Interface mutations in a nanobody designed against a Paenibacillus protein

The target was the dinitrogenase iron-molybdenum cofactor biosynthesis domain-containing protein from Paenibacillus.

Target sequence: MKIAFASNGGRTLDCHFGQCTAFAIFEFGEKGYRLLETRTLPVLQEETEECDKFQQRVDQIRDCTVLFVVKIGGDAVKKVLEAGIILLQSEQGSEIVPQLDQLRLMLKERPPLWLVKALNKGK

Starting nanobody, numbered sequentially along the chain: EVQLLESGGGEVQPGGSLRLSCAASGFTLSSYAMSWYRQAPGKQREWVSTISTDGSTSYAESVKGRFTISRDNAKNTLYLQMSSLRAEDTAVYYCARMVRRRVGVIIVLMLDVWGQGTLVTVKP

Computed backbone of the complex, before any changes:
């Protein structure tokens, strides 16, 4: 599955979802994880009448199953959830790699149902 | 077993009204934020309305002033009152439950249960 992290610097969860300049995209599964790409925001310069910046940001990650953020507003939460994305909210300044390592540990020991379902969505 | 079941869809003329129901079983509806979504043929699913645990409501801009979300906690049922219906409101309507769980220092948010949907058709 793909996991998106709202991150300006690509190392920590350092920004509000509505203000971040990039998403770091990881492939994640039973074999581990790797960085796939960084998607720069807000780059839809061809939008002529888009009124909902949150929708534009969500559209950049519709192929992801999970989104990690440090901060997100209630309107943005609704847009993320409507896309079928599971939202994980972490503490300010959390590092991305430790979050991925925590998810791997959860898979190995006692995976919660939401994580099992997320891994199975693409099958 | 946790289930959601929508009903009340049907055919209606432009400008008409319908009330959709979403019966919840296996959980207490008022303990969760609840939402309506819709999907028109060939379109992506879109958010319509949400009622939070505290009873506050929110609506997509396209339905404000025409649709009202509500719940009856005694009947464990969610409602969507639709009025001034338009052809663009033609869609399958779904109710969904939002889950918020703490796992250590991480808060998990997701829509974990969906109903089967009920079709609303607004005739041309």
């Amino acid at each position: 599955m793909k996991i998106a992290f709202a991150s300006n610097g690509g190392r920590t969860l350092d920004c509000h979802f509505g203000q971040c300049t990039a998403f770091a995209i990881f492939e994640f599964g039973e074999k581990g994880y790797r960085l796939l790409e960084t998607r720069t925001l807000p780059v839809l310069q061809e939008e002529t009448e888009e009124c909902d910046k949150f929708q534009q940001r969500v559209d950049q990650i519709r192929d992801c199953t999970v989104l990690f953020v440090v901060k997100i507003g209630g309107d943005a939460v609704k847009k993320v959830l409507e896309a079928g994305i599971i939202l994980l909210q972490s503490e300010q300044g959390s590092e991305i790699v430790p979050q991925l390592d925590q998810l791997r540990l959860m898979l190995k020991e006692r995976p919660p149902l939401w994580l099992v379902k997320a891994l199975n969505k693409g099958k | 077993e946790v289930q959601l079941l929508e009903s009340g869809g049907g055919e209606v003329q432009p400008g008409g009204s319908l009330r959709l129901s979403c019966a919840a079983s296996g959980f207490t509806l008022s303990s969760y934020a609840m939402s309506w979504y819709r999907q028109a043929p060939g379109k992506q699913r879109e958010w319509v309305s949400t009622i939070s645990t505290d009873g506050s409501t929110s609506y997509a801009e396209s339905v404000k002033g025409r649709f009202t979300i509500s719940r009856d906690n005694a009947k464990n049922t969610l409602y969507l009152q639709m009025s001034s219906l338009r052809a663009e409101d033609t869609a399958v309507y779904y109710c969904a439950r939002m889950v918020r769980r703490r796992v250590g220092v991480i808060i998990v948010l997701m829509l974990d249960v969906w109903g089967q949907g009920t079709l609303v058709t607004v005739k041309p």

Nothing was measured in the laboratory; every structure and outcome was a computational prediction.

The first trial, I106V+V108I, altered two residues in the binder's CDR3 loop. Both lay against target Leu88, and binder Val108 also touched target Trp114. With these mutations applied, predicted binding was roughly maintained, and the starting design remained the baseline. Both replacements kept the same partners, suggesting tolerance of small aliphatic exchanges.

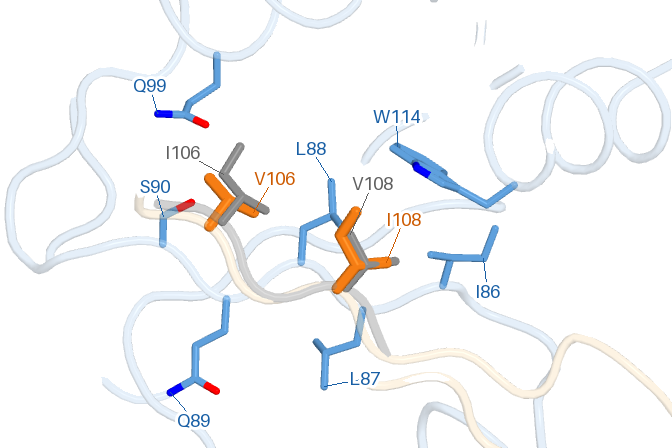
I106V+V108I beside target Leu88 and Trp114, with old side chains in gray, new ones in orange and target residues in blue. In every panel, a dashed line is a polar contact in that particular model; the text follows the consensus of the predictions, so the two can differ.

The second trial, S58W, replaced a CDR2 serine that hydrogen-bonded to target Lys78. Introducing it lowered predicted binding. The variant could not be placed reliably, but the bulky indole may have been a poor substitute for a small polar partner to the lysine.

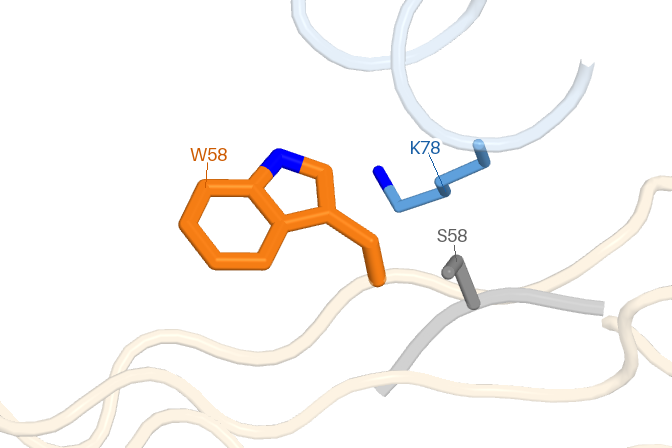
S58W beside target Lys78.

I106M+L109G changed binder Ile106, which touched target Leu88, and binder Leu109, which met target Leu87 through both packing and a backbone hydrogen bond. Under this pair, modelled binding was far worse, and no dependable pose emerged. Glycine may have removed packing and loosened the paired backbone, although its effect was not separated from that of methionine.

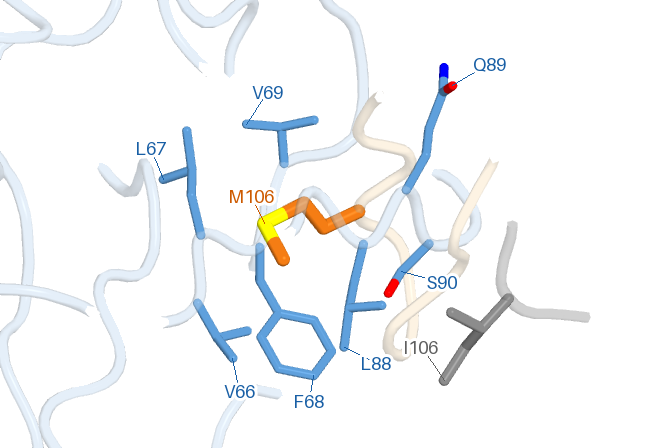
I106M overlaid on the baseline pose, near target Phe68, Leu88 and Ser90.

S58G+L109P removed the hydroxyl facing target Lys78 and the leucine paired with target Leu87. The variant was predicted to bind far less avidly than the baseline. Its geometry was uncertain, and either mutation could have contributed, but proline lacks an amide hydrogen and is generally ill suited to backbone pairing.

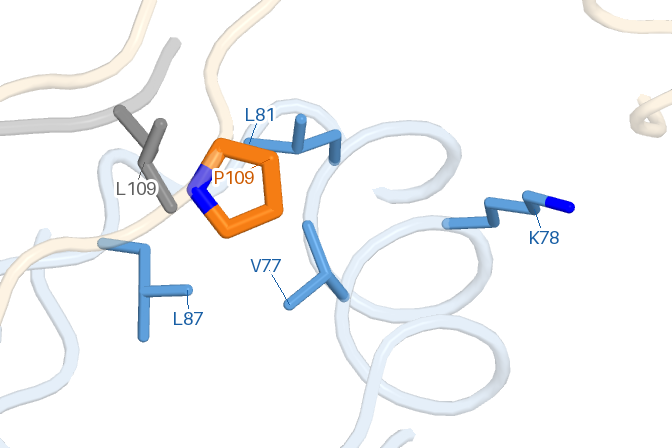
L109P superimposed on the baseline pose, near target Leu81 and Leu87.

M110E replaced a binder methionine that rested on target Ile86 and Trp114. When assessed computationally, the variant bound less strongly than the baseline. Its contacts could not be assigned, though a carboxylate would plausibly be costly to bury against these nonpolar side chains.

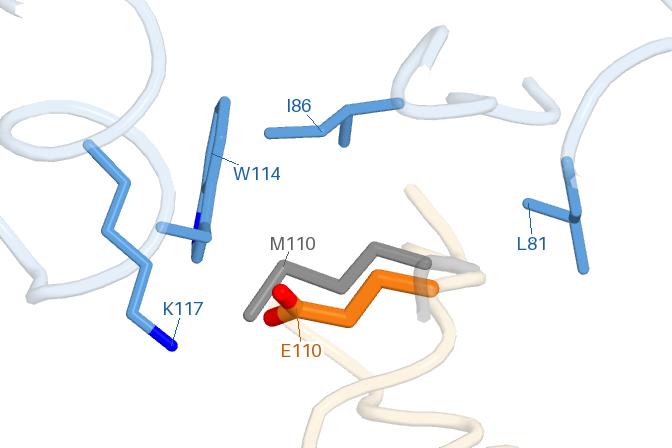
M110E with target Ile86, Trp114 and Lys117.

I107V+L111Y changed binder Ile107, whose backbone hydrogen-bonded to that of target Gln89, and binder Leu111, which leaned on target Leu81. The predicted verdict was strongly detrimental. Without a trustworthy pose, crowding of the target helix by tyrosine was only a possible cause, and the valine could not be excluded.

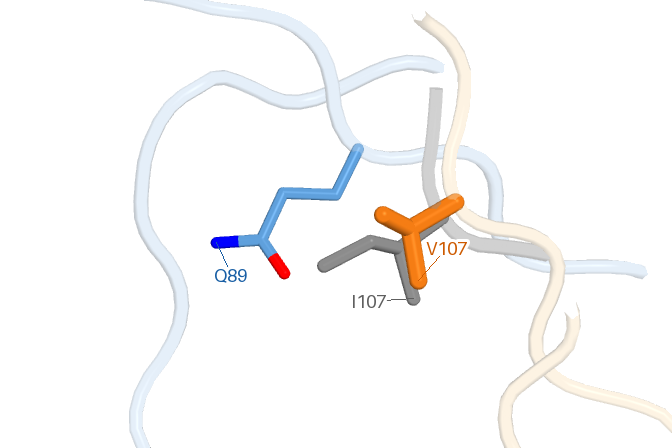
I107V beside target Gln89.

I106L+L111V made conservative changes to the binder residues touching target Leu88 and Leu81, respectively. With both applied, predicted binding was reduced, and the arrangement of the complex was unclear. Since both positions stayed hydrophobic, side-chain shape or reach probably mattered at one or both.

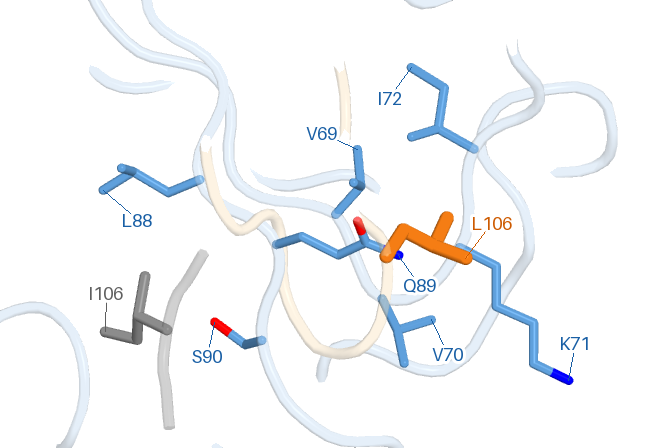
I106L laid over the baseline pose, near target Leu88, Gln89 and Ser90.

S58D+V108P replaced the serine bonded to target Lys78 and the valine lying against target Leu88 and Trp114. Introducing the pair sharply lowered predicted binding and left no reliable model of the interface. Aspartate is a natural partner for lysine, so the likelier cause was proline, which may have distorted the binder between its backbone bonds to target Gln89 and Leu87.

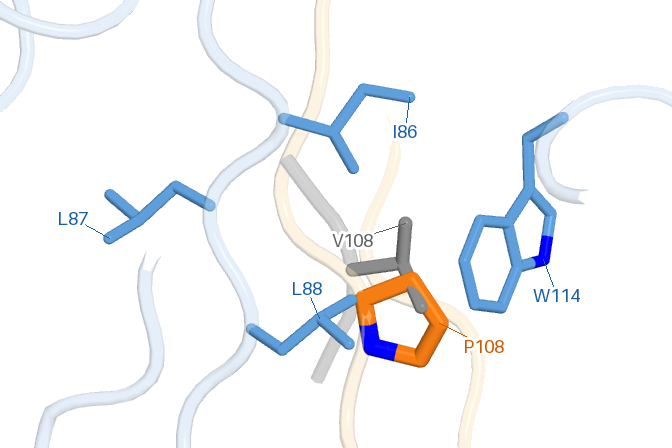
V108P with target Ile86, Leu87, Leu88 and Trp114.

I107W enlarged a binder residue that engaged target Gln89 through its backbone. Under this mutation, computed binding was worse. No pose was firm enough to explain the loss, although giving up a beta-branched residue may have made the extended backbone less favorable.

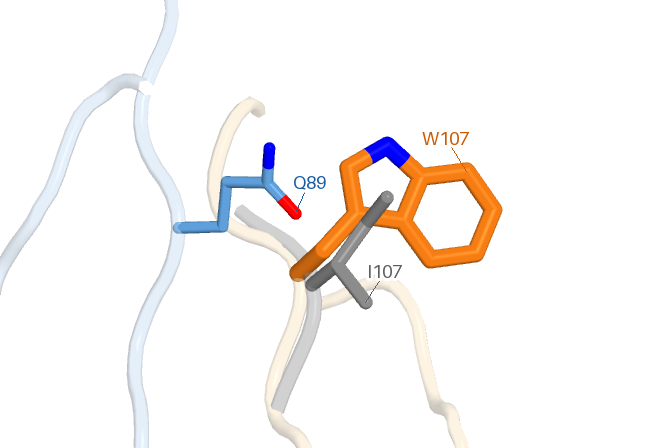
I107W beside target Gln89.

S58Y+V108F put aromatic rings in place of the serine facing target Lys78 and the valine contacting target Leu88 and Trp114. This variant was expected to bind much less avidly than the baseline, which was still the starting design. Its placement was unresolved; either ring, or both, may have been too large for its site.

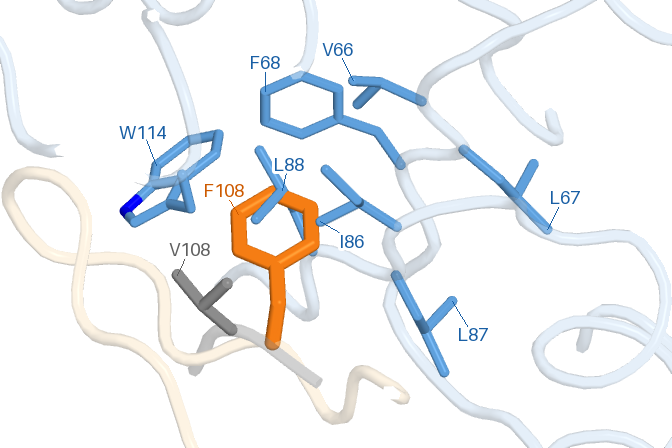
V108F overlaid on the baseline pose, near target Ile86, Leu88 and Trp114.

I106W substituted tryptophan for the binder isoleucine that touched target Leu88. On computational assessment, the variant bound more strongly than the baseline and took its place. Binder Trp106 kept the contact with target Leu88 and reached target Phe68, Ser90 and the helical residues Gln99, Gln102, Leu103 and Met106, forming a hydrogen bond to Gln99. The indole apparently filled a recess between strands and helix that isoleucine could not span, offering both a broad nonpolar face and a polar NH group. This seemed to outweigh the loss of packing between binder Val105 and target Glu91.

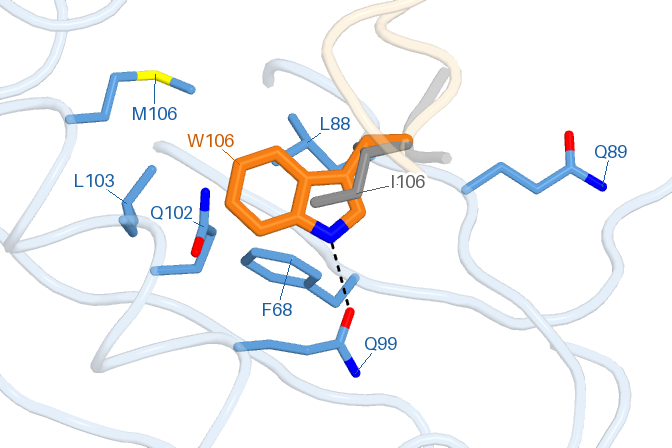
I106W among target Phe68, Leu88, Gln99, Gln102, Leu103 and Met106.

V108R+M110K, made with binder Trp106 in place, introduced positive charges where valine had touched target Leu88 and Trp114 and methionine had touched target Ile86 and Trp114. The computed verdict was detrimental. Binder Arg108 kept the valine's partners and added target Ile86, whereas binder Lys110 only grazed target Leu81. Elsewhere, binder Gln44 lost its hydrogen bond to target Arg62, binder Met98 moved from target Leu81 to Val77, and binder Thr50 and Val103 gained contacts with target Lys78 and Trp114, respectively. Losing the methionine's packing was a plausible cause, consistent with M110E, though neither mutation was tested alone.

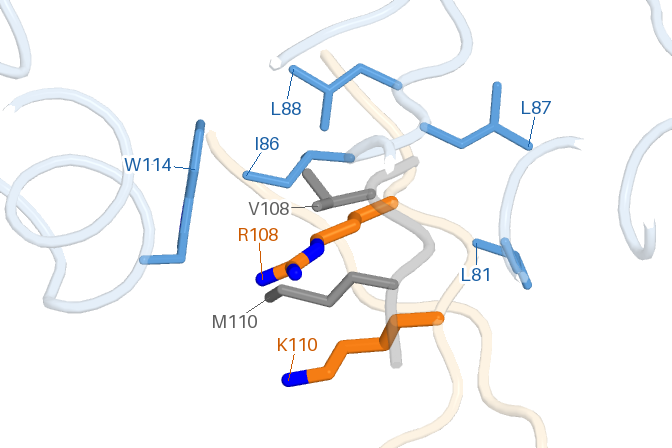
V108R+M110K with target Leu81, Ile86, Leu88 and Trp114.

V105T+L109I changed binder Val105, by then only brushing target Gln89 and Ser90, and the leucine paired with target Leu87. With these mutations applied, predicted binding was enhanced, and both joined the baseline. Binder Thr105 remained peripheral, adding faint contacts with target Glu91 and Gln102. Binder Ile109 preserved the packing and backbone bond with target Leu87 while also reaching target Leu81. Threonine may have suited the polar surroundings, and isoleucine the extended backbone, but their contributions could not be separated.

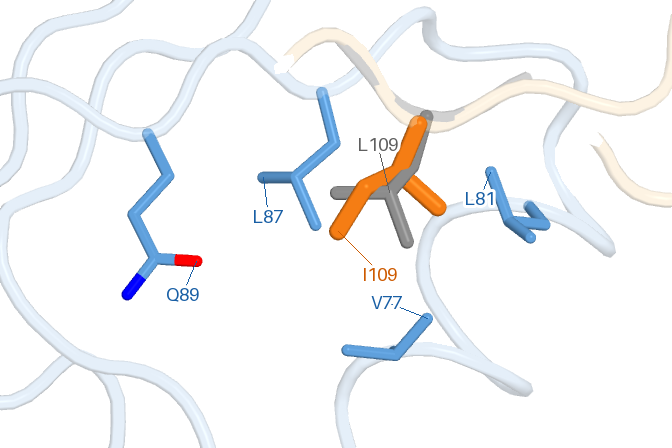
L109I with target Val77, Leu81, Leu87 and Gln89.

S58D+L111I replaced the serine hydrogen-bonded to target Lys78 and the leucine resting on target Leu81. Introducing them raised predicted binding, and both were carried forward. Binder Asp58 formed a salt bridge with the lysine, while binder Ile111 retained the contact with target Leu81. Charge pairing offered the more visible explanation, although isoleucine may also have helped. The result strengthened the suspicion that proline had caused the loss with S58D+V108P, albeit on a different baseline.

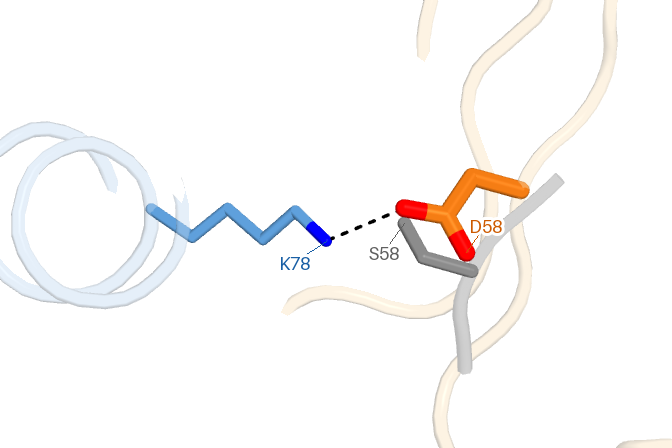
S58D beside target Lys78.

I109W enlarged the binder isoleucine that touched target Leu81 and Leu87 and paired with the latter's backbone. Under this mutation, predicted binding was worse, so isoleucine was retained. Binder Trp109 kept those interactions and added target Val77, so the contacts alone did not explain the decline. Accommodating the ring may have introduced strain.

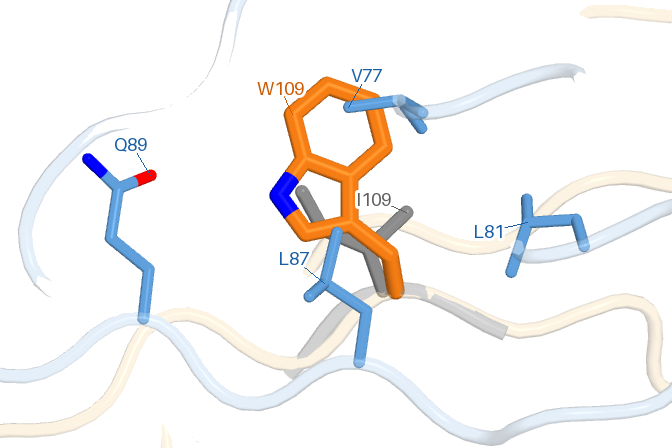
I109W with target Val77, Leu81 and Leu87.

The best design overall carried S58D+V105T+I106W+L109I+L111I. It ranked far above the starting nanobody in predicted binding, and its interface was modelled with confidence.

Final sequence: EVQLLESGGGEVQPGGSLRLSCAASGFTLSSYAMSWYRQAPGKQREWVSTISTDGSTDYAESVKGRFTISRDNAKNTLYLQMSSLRAEDTAVYYCARMVRRRVGTWIVIMIDVWGQGTLVTVKP

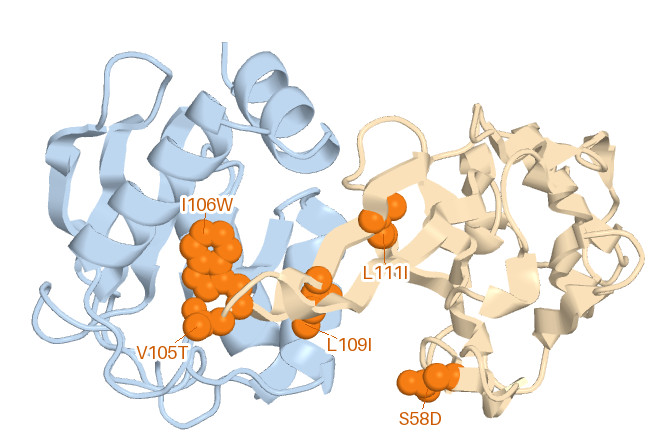
The final complex, with the target in pale blue, the binder in pale orange and side chains that differ from the start as orange spheres.

Taken together, the predictions favored a binder whose CDR3 ran alongside the target strand from Ile86 to Gln89, with binder positions 107 and 109 hydrogen-bonded to its backbone. The clearest side-chain preference was for tryptophan at binder position 106, reaching from target Phe68 and Leu88 to the helix bearing Gln99. The following binder positions did best with moderately sized nonpolar residues: isoleucine at 107 and 109, valine or perhaps isoleucine at 108, methionine at 110, and isoleucine or leucine at 111. Between them, these covered target Leu81, Ile86, Leu87, Leu88 and Trp114.

Around this core, the favored binder offered Asp58 to target Lys78 and placed Thr105 at the polar edge, although each was supported only as part of a pair. Its unchanged framework also took part, with Tyr37 and Trp47 against target Glu82 and Gln44 bonded to target Arg62. The predictions disfavored variants with proline or glycine in the paired segment, charge at binder position 110, or aromatic bulk at 58, 107, 108, 109 or 111, with several of these cautions resting on double mutants. Among the sites tried, a large ring was rewarded only at binder position 106, where the target appeared to have room for it.